The target was an HNH nuclease domain-containing protein from Anaeromicropila herbilytica, or possibly one domain of it: MDTITLRNDLSVYRKILFNEFEEHTCFYCGKELDHGDIHVDHFIPWSFIKDDNLWNLVLSCPKCNLKKSDRLTPDLFVDNLIERNHMIIEKSAELISPSYQEKKLRLIYYWAKCNGYHDIWTPERKVHTLEKVQ

The starting design was a 74-residue minibinder: QLEKDGIYVFPLPEKLFKDFRDEILEKLEEKGYDAEIDEDGKYLSIKANPEKPNAKKLSAEELIQVVAKAIQEI

Modelled complex:
């Protein structure tokens, strides 16, 4: 009951993100994702953004999703998300809200970071997170 | 986030807010708040506009959310 309703809402986004890329790795640590071990995470936490927009949703492994919780990451990951969103827009522009702008994403991230979201979580294994998009 | 005389002052990260200065200020005015961003883009000052019927006295935390909503709406 509890997980079925929430998973169905996010499962649409999971399917969309899964189908946009041929290779599936955790956005944070770069671990390859199995079909049964894929979580959808709000990059800017839902506790702050209070919205479900694809430009803010990423695929993550269970470990990273749990450890990140409602924290922010280092700002390097904002650049990674902007690049990810650019790739979606190039391939399937209709999936990203026309109101989305790279500068607005940066603005929201830093506004949160400066005003209440001071606890930064750094993923444990970012050393060899390569762009295995292909 | 300092309060003095009903005016809250929030630090702004770098100069990113300059690109959206007018849009952010317009959205905050729509929501019933008088706001200013200083010339260098380092601080946002907010207070409720007493002439707006929908403006309410809010805490700093509540104003942070009002600004976050305004950013999403521009």
């Amino acid at each position: 009951m509890d997980t079925i309703t929430l998973r169905n809402d996010l499962s649409v986004y999971r399917k969309i993100l899964f189908n946009e890329f041929e290779e599936h790795t955790c956005f944070y640590c770069g671990k390859e994702l199995d079909h049964g071990d894929i979580h959808v995470d709000h990059f800017i936490p839902w506790s702050f953004i209070k919205d479900d927009n694809l430009w803010n949703l990423v695929l993550s492994c269970p470990k990273c999703n749990l450890k990140k919780s409602d924290r922010l990451t280092p700002d390097l990951f904002v650049d990674n998300l902007i690049e990810r969103n650019h790739m979606i827009i190039e391939k399937s522009a209709e999936l990203i809200s026309p109101s989305y702008q790279e500068k607005k994403l940066r603005l929201i991230y830093y506004w949160a970071k400066c005003n209440g979201y001071h606890d930064i979580w750094t993923p444990e294994r970012k050393v060899h997170t390569l762009e295995k998009v292909q | 986030q300092l309060e003095k005389d009903g005016i809250y002052v929030f630090p702004l990260p770098e100069k990113l807010f300059k690109d959206f200065r007018d849009e952010i200020l317009e959205k905050l005015e729509e929501k019933g708040y008088d706001a200013e961003i200083d010339e260098d883009g380092k601080y946002l000052s907010i207070k409720a506009n007493p002439e707006k019927p929908n403006a309410k006295k809010l805490s700093a935390e509540e104003l942070i959310q009002v600004v976050a909503k305004a950013i999403q709406e521009i």

The site was largely helical. Target residues F48, I49, L107, I108, Y110 and W111 offered a nonpolar surface, bordered by K103, K104 and N115, and the binder met it with side chains from two helices, two strands and its loops. All structures and binding changes described here were predicted computationally, and none was observed experimentally. Each variant carried substitutions in the binder and was compared with the parent sequence, the best design up to that point.

## Variant 1: position 17

When it came to F to A at position 17, predicted binding stayed about where it was. In the first helix, the phenylalanine had rested against target L107 and W111, whereas alanine only grazed L107. The ring therefore appeared dispensable, although the parent sequence was retained.

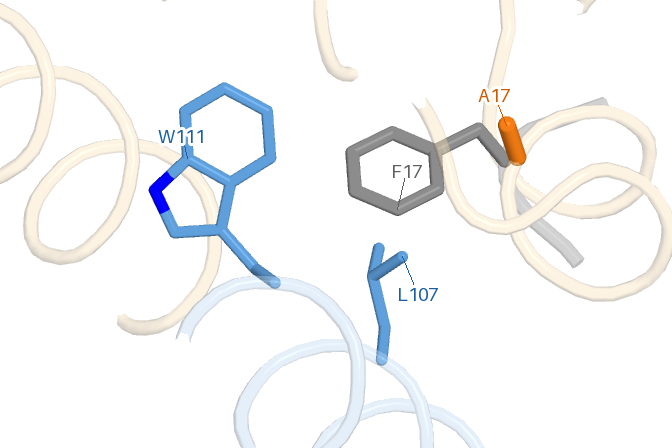
F to A at position 17, with the old side chain in gray, the new one in orange and target L107 and W111 in blue. Dashes in these pictures mark polar contacts in a single prediction; the text counts only contacts that most of the models share.

## Variant 2: position 44

With L to Y at position 44, recognition of the target was predicted to deteriorate. This strand leucine had lain against target W111, which tyrosine scarcely reached. Binder L12 also lost W111, L16 lost target Y110, and D19 lost its salt bridge to target K103, suggesting that the larger ring disturbed the surrounding fit.

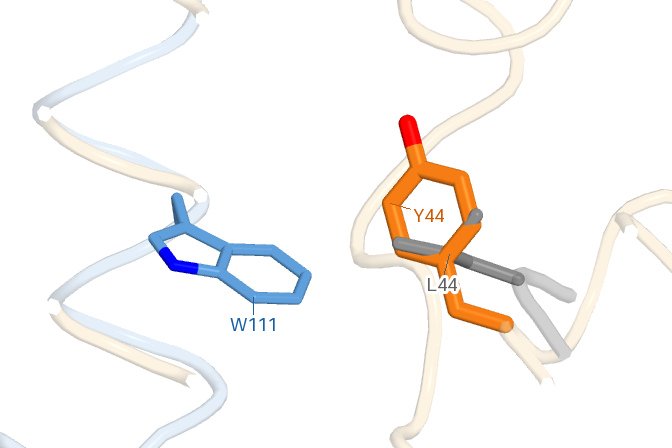
L to Y at position 44, beside target W111.

## Variant 3: position 71

In sum, I to E at position 71 was a large predicted setback. From the second helix, isoleucine had nestled against target L107, I108 and W111, but the glutamate variant could not be placed reliably on the target. The likely cause was the cost of burying a polar, charged group among nonpolar side chains.

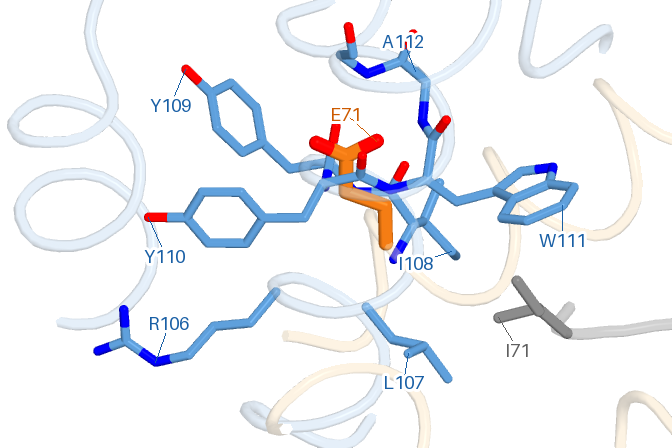
I to E at position 71, overlaid on the parent's pose near target L107, I108 and W111.

## Variant 4: positions 64 and 68

Provided I to Y at position 64 and A to R at position 68 were both present, the binder's hold was expected to loosen. Tyrosine preserved the isoleucine's contacts with target F48, W111 and N115. Arginine, a helical turn away, kept F48 and reached target I49, hydrogen bonding to its backbone, while binder Q72 lost I49. Crowding was plausible, but neither substitution could be blamed individually.

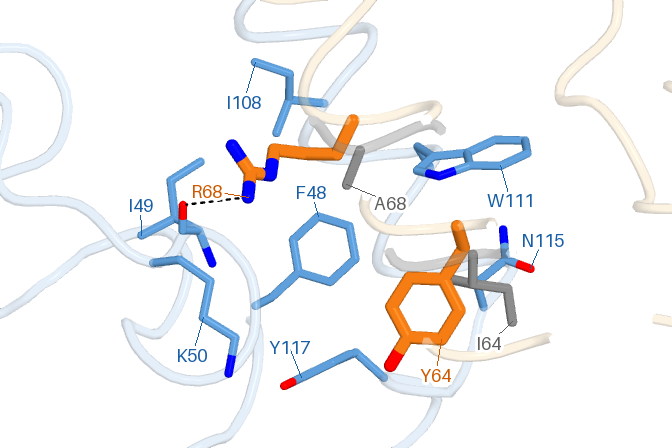
I to Y at position 64 and A to R at position 68, with target F48, I49, W111 and N115.

## Variant 5: positions 44 and 64

The variant combining L to Y at position 44 with I to N at position 64 was modelled as a far worse binder than the parent sequence. Here Y44 stayed against target W111. N64 kept target F48 but exchanged its packing against target W111 and N115 for purely hydrogen-bonded contacts. Binder P13 and I74 also lost their packing with target Y110 and K104, respectively. Since Y44 alone had cost less, the polar asparagine probably added to the damage.

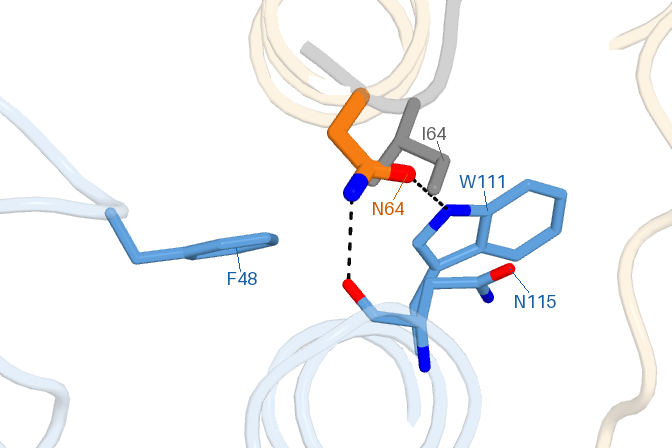
I to N at position 64, among target F48, W111 and N115.

## Variant 6: positions 1 and 67

As for Q to Y at position 1 together with V to Y at position 67, predicted binding got worse. Position 1 made no lasting target contact in either form. Y67, in the second helix, met target W111 as valine had, but binder F17 and I71 lost that tryptophan, and I71 gained target K104. The bulkier Y67 may have displaced its neighbours, although it was not tested alone.

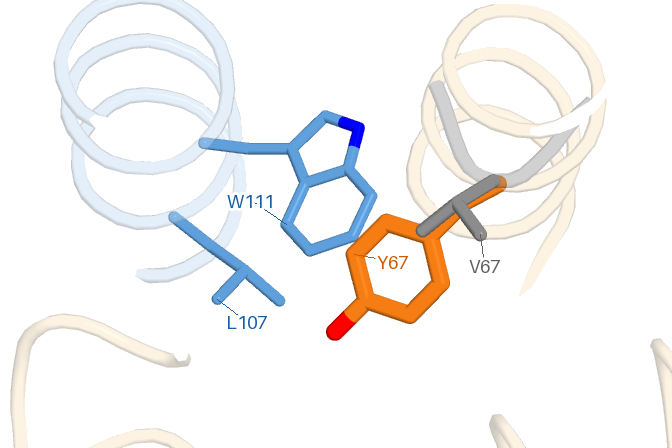
V to Y at position 67, near target L107 and W111.

## Variant 7: positions 10 and 71

Once F to A at position 10 and I to K at position 71 were made, recognition was predicted to deteriorate sharply. Both original side chains had touched target W111, with I71 also meeting target L107 and I108, and no dependable binding arrangement emerged without them. A charge at position 71 was again suspect, but removing the strand's phenylalanine may have contributed.

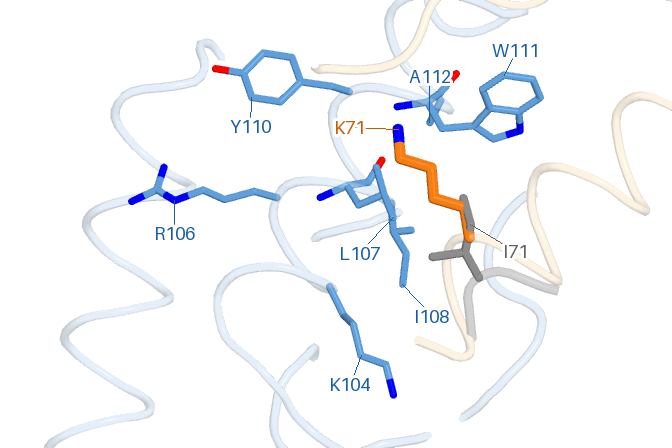
I to K at position 71, superimposed on the parent's pose near target K104, L107, I108 and W111.

## Variant 8: position 64

Overall, I to A at position 64 was a predicted improvement. Alanine retained the contacts with target F48, W111 and N115, including the hydrogen bond from its own backbone to W111. Binder Q65 gained a hydrogen bond to the backbone of target S47, and K69 a salt bridge to target D51. Binder F20 traded target L107 for Q101, and I71 lost W111. A small nonpolar side chain perhaps let the helix settle more favorably. This variant became the parent sequence.

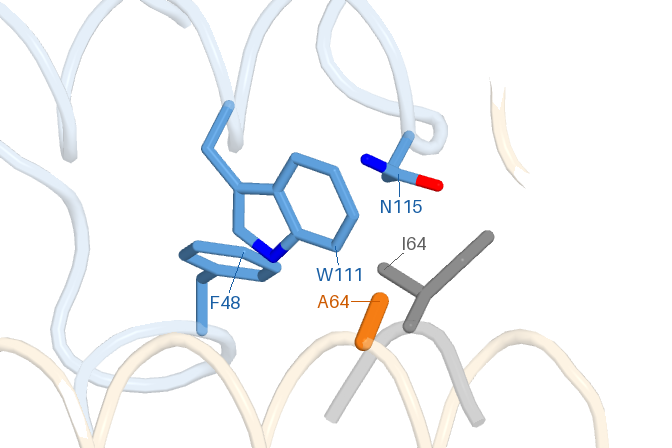
I to A at position 64, among target F48, W111 and N115.

## Variant 9: position 13

With P to I at position 13 present, the binder's grip was expected to hold. Both nonpolar residues leaned on target Y110 from the same loop, and binder L16 lost contact with target R106 at no evident cost. The substitution was not carried forward.

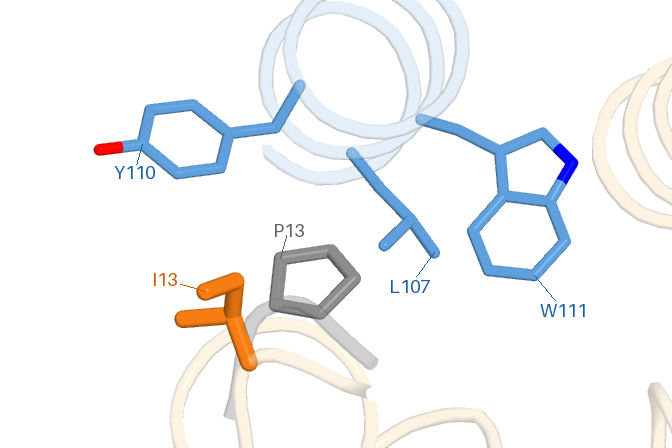
P to I at position 13, beside target L107, Y110 and W111.

## Variant 10: position 72

The variant with Q to N at position 72 was predicted to bind about as well as the parent sequence. Glutamine had touched target I49 and hydrogen bonded to its backbone and to target N53. The shorter asparagine instead bonded through its own backbone to target K104. Binder K69 lost its salt bridge while P13 gained target W111, so gains may have offset losses. Glutamine was retained.

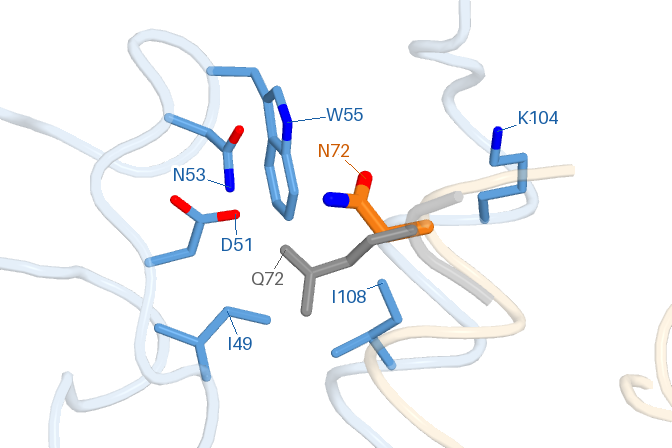
Q to N at position 72, with target I49, N53 and K104.

## Variant 11: position 69

In the case of K to W at position 69, computed binding was essentially unchanged. Tryptophan gave up the salt bridge to target D51 and found no stable partner, while binder Q72 gained target I108 and F20 lost target Q101. The ion pair may have contributed little, as is common near solvent. The parent sequence stood.

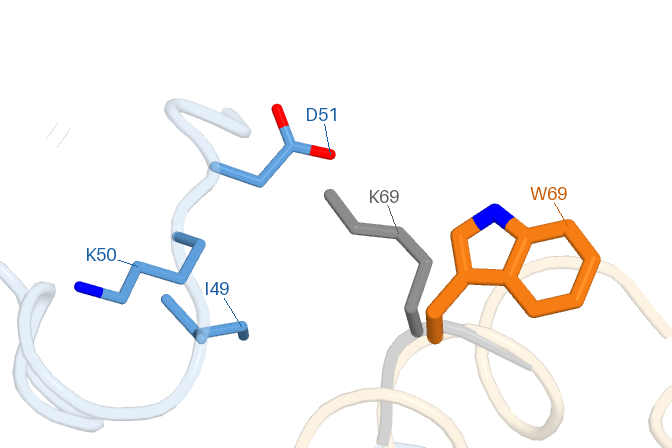
K to W at position 69, near target I49, K50 and D51.

## Variant 12: position 69

After K to V at position 69, recognition was predicted to continue much as before. Valine replaced the salt bridge with packing against target K50, while binder F20 regained target L107 and I74 stopped resting on target K104. Position 69 thus seemed tolerant of very different side chains, and lysine was kept.

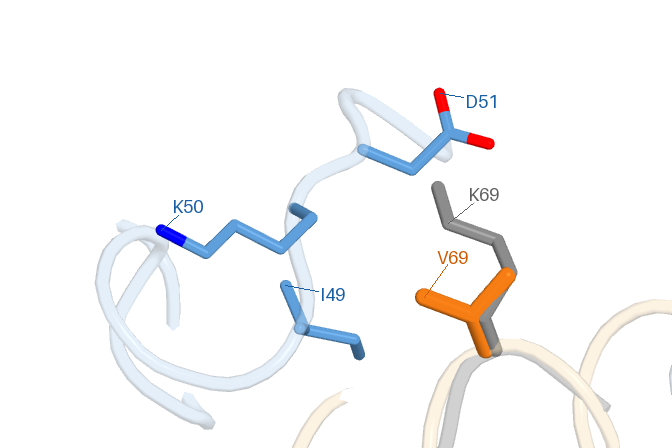
K to V at position 69, near target I49, K50 and D51.

## Variant 13: position 44

The computed result for L to Q at position 44 was a setback. Glutamine did not maintain the leucine's contact with target W111, and binder A64 also lost its packing there. Together with the tyrosine result, this suggested a preference for a moderately sized aliphatic residue on this strand.

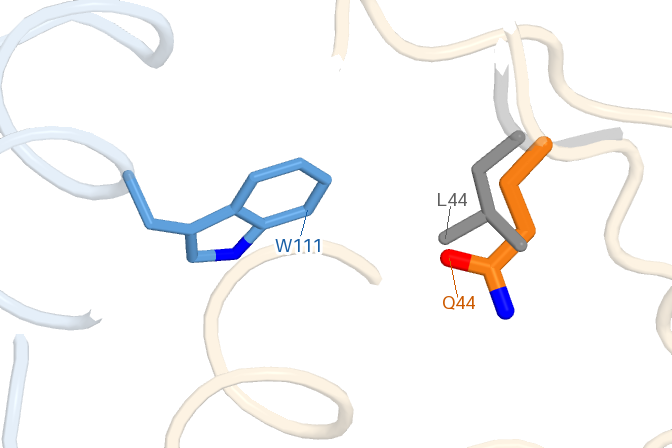
L to Q at position 44, beside target W111.

## Variant 14: position 74

Given I to V at position 74, the binder's hold was expected to remain similar. The terminal isoleucine had engaged target K104 through packing and a backbone hydrogen bond, whereas valine merely brushed it. Binder Q72 gained a backbone hydrogen bond to K104 and contact with target I108, and P13 reached target W111, possibly compensating. Isoleucine stayed in the parent sequence.

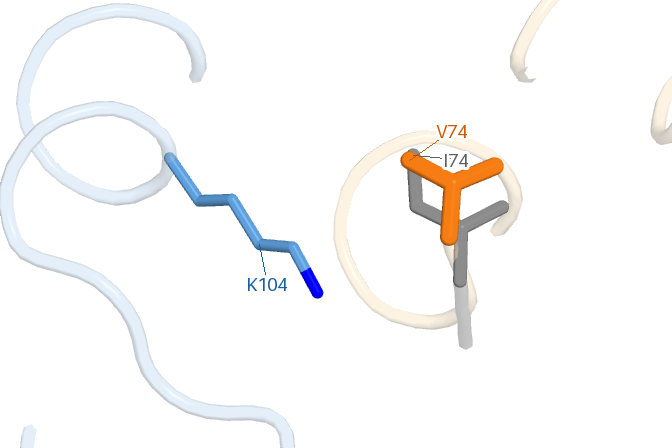
I to V at position 74, beside target K104.

## Variant 15: position 71

The variant with I to Q at position 71 was modelled as a far worse binder than the parent sequence. Isoleucine had fitted against target K104, L107 and I108, but with glutamine the binder's placement became uncertain. Because glutamine is neutral, the loss of hydrophobic character explained the results at this position better than charge alone.

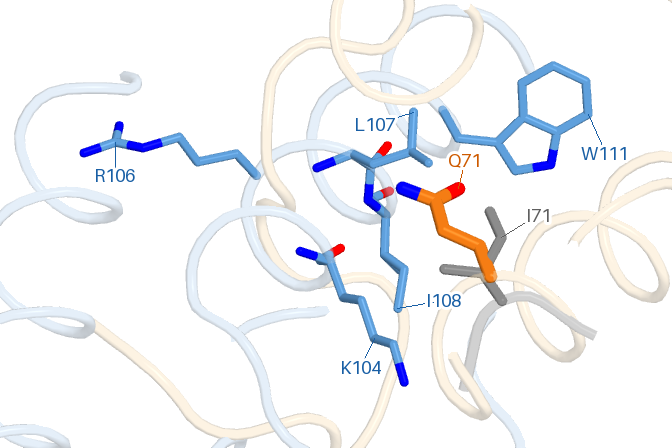
I to Q at position 71, overlaid on the parent's pose near target K104, L107 and I108.

## Variant 16: positions 10 and 47

When it came to F to L at position 10 with K to R at position 47, predicted binding got better. Leucine kept target W111 but released target N115, which binder P11 then engaged through packing and a backbone hydrogen bond. Binder P13 gained W111, and F20 lost target Q101. Binder position 47, on a strand, had no persistent target contact before or after. The smaller leucine may have made room for P11, but the effects of the substitutions were not separated. Both entered the parent sequence.

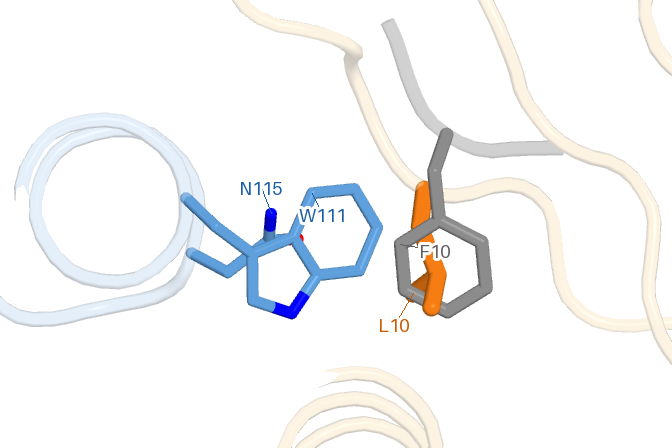
F to L at position 10, with target W111 and N115.

## Variant 17: position 19

With D to E at position 19, recognition was predicted to deteriorate. In the first helix, glutamate preserved the salt bridge to target K103 and added packing against it, while binder L16 gained target Y110. However, binder P11 lost its hydrogen bond and packing with target N115. The longer side chain may have shifted the binder at that contact's expense.

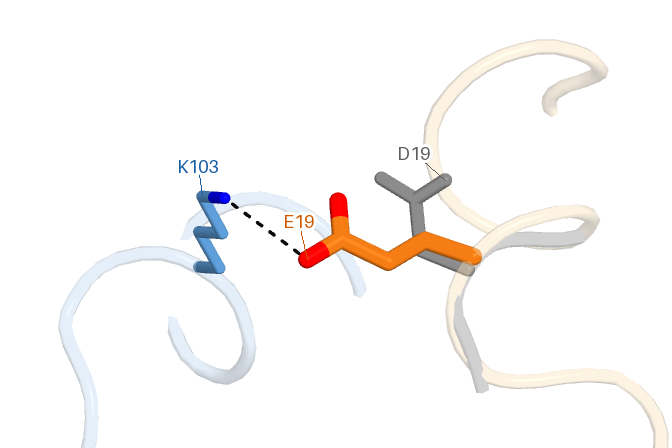
D to E at position 19, beside target K103.

## Variant 18: position 21

On balance, R to E at position 21 was predicted to be a neutral change. Neither residue engaged the target steadily from this part of the first helix, which probably explained the tolerance of a charge reversal. Arginine was retained.

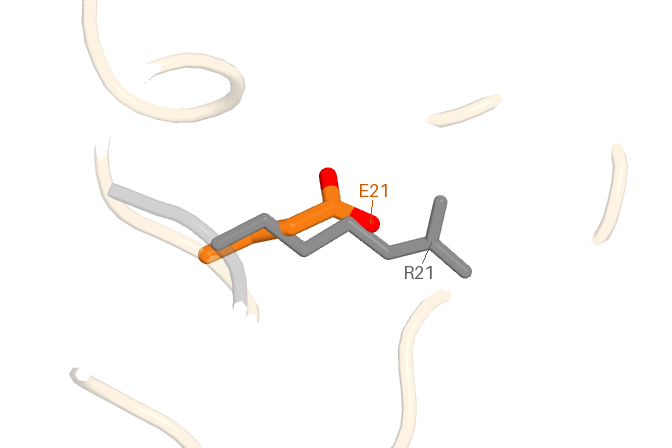
R to E at position 21, with no target residue near enough to be drawn.

## Variant 19: positions 54 and 61

Provided N to P at position 54 and E to L at position 61 were both present, the binder's hold was expected to loosen greatly. Loop position 54 had no regular target partner in either form. In the second helix, E61 had only skimmed target Y117, whereas leucine lay against target F48, which binder A64 lost. Binder L16 gained target Y110, L44 gained target W111, and Q65 bonded to the F48 backbone. These contacts did not explain so large a decline, and neither substitution was tested alone.

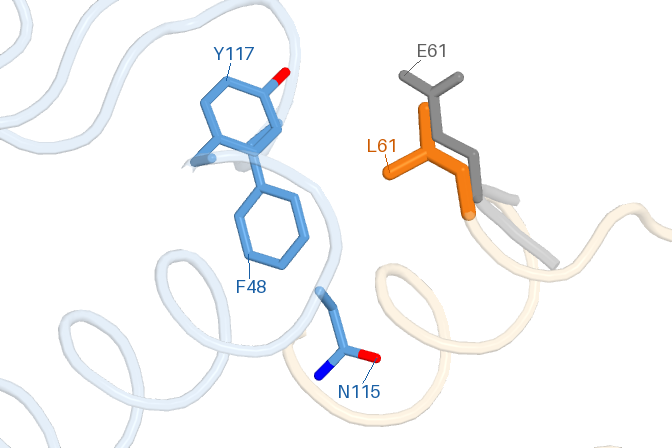
E to L at position 61, near target F48, N115 and Y117.

## The resulting design and the target's preferences

The best design was variant 16, which carried F to L at position 10, K to R at position 47 and I to A at position 64. It was predicted to bind far better than the starting design, with a confidently modelled interface.

Its sequence was: QLEKDGIYVLPLPEKLFKDFRDEILEKLEEKGYDAEIDEDGKYLSIRANPEKPNAKKLSAEELAQVVAKAIQEI

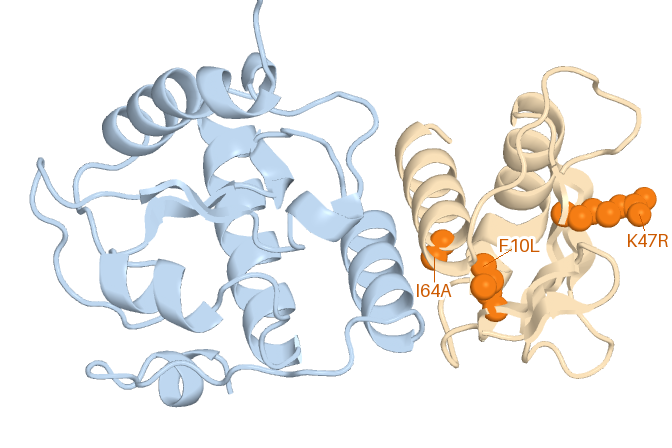
The whole final complex, with the target in pale blue, the binder in pale orange and the side chains that differ from the start as orange spheres.

The predictions favored a well-fitted hydrophobic face over target F48, L107, I108 and W111. Binder I71 was the clearest requirement, since every variant with a polar or charged residue there fared far worse. Leucine was preferred to tyrosine or glutamine at position 44, and alanine to isoleucine at position 64. Variants that included bulkier residues at positions 64, 67 or 68, asparagine at 64, or P54 with L61 were disfavored, although that evidence came from paired substitutions. Leucine at position 10 was favored in combination with R47.

Around this core, the predictions favored aspartate over glutamate at position 19, opposite target K103, and the best design had a backbone hydrogen bond from binder P11 to target N115. Binder positions 13, 17, 21, 69, 72 and 74 tolerated the replacements tried without benefiting from them. Overall, the predictions supported keeping positions 44 and 71 aliphatic and the helix face at positions 64, 67 and 68 compact, while avoiding buried polarity and bulk that displaced neighbouring contacts.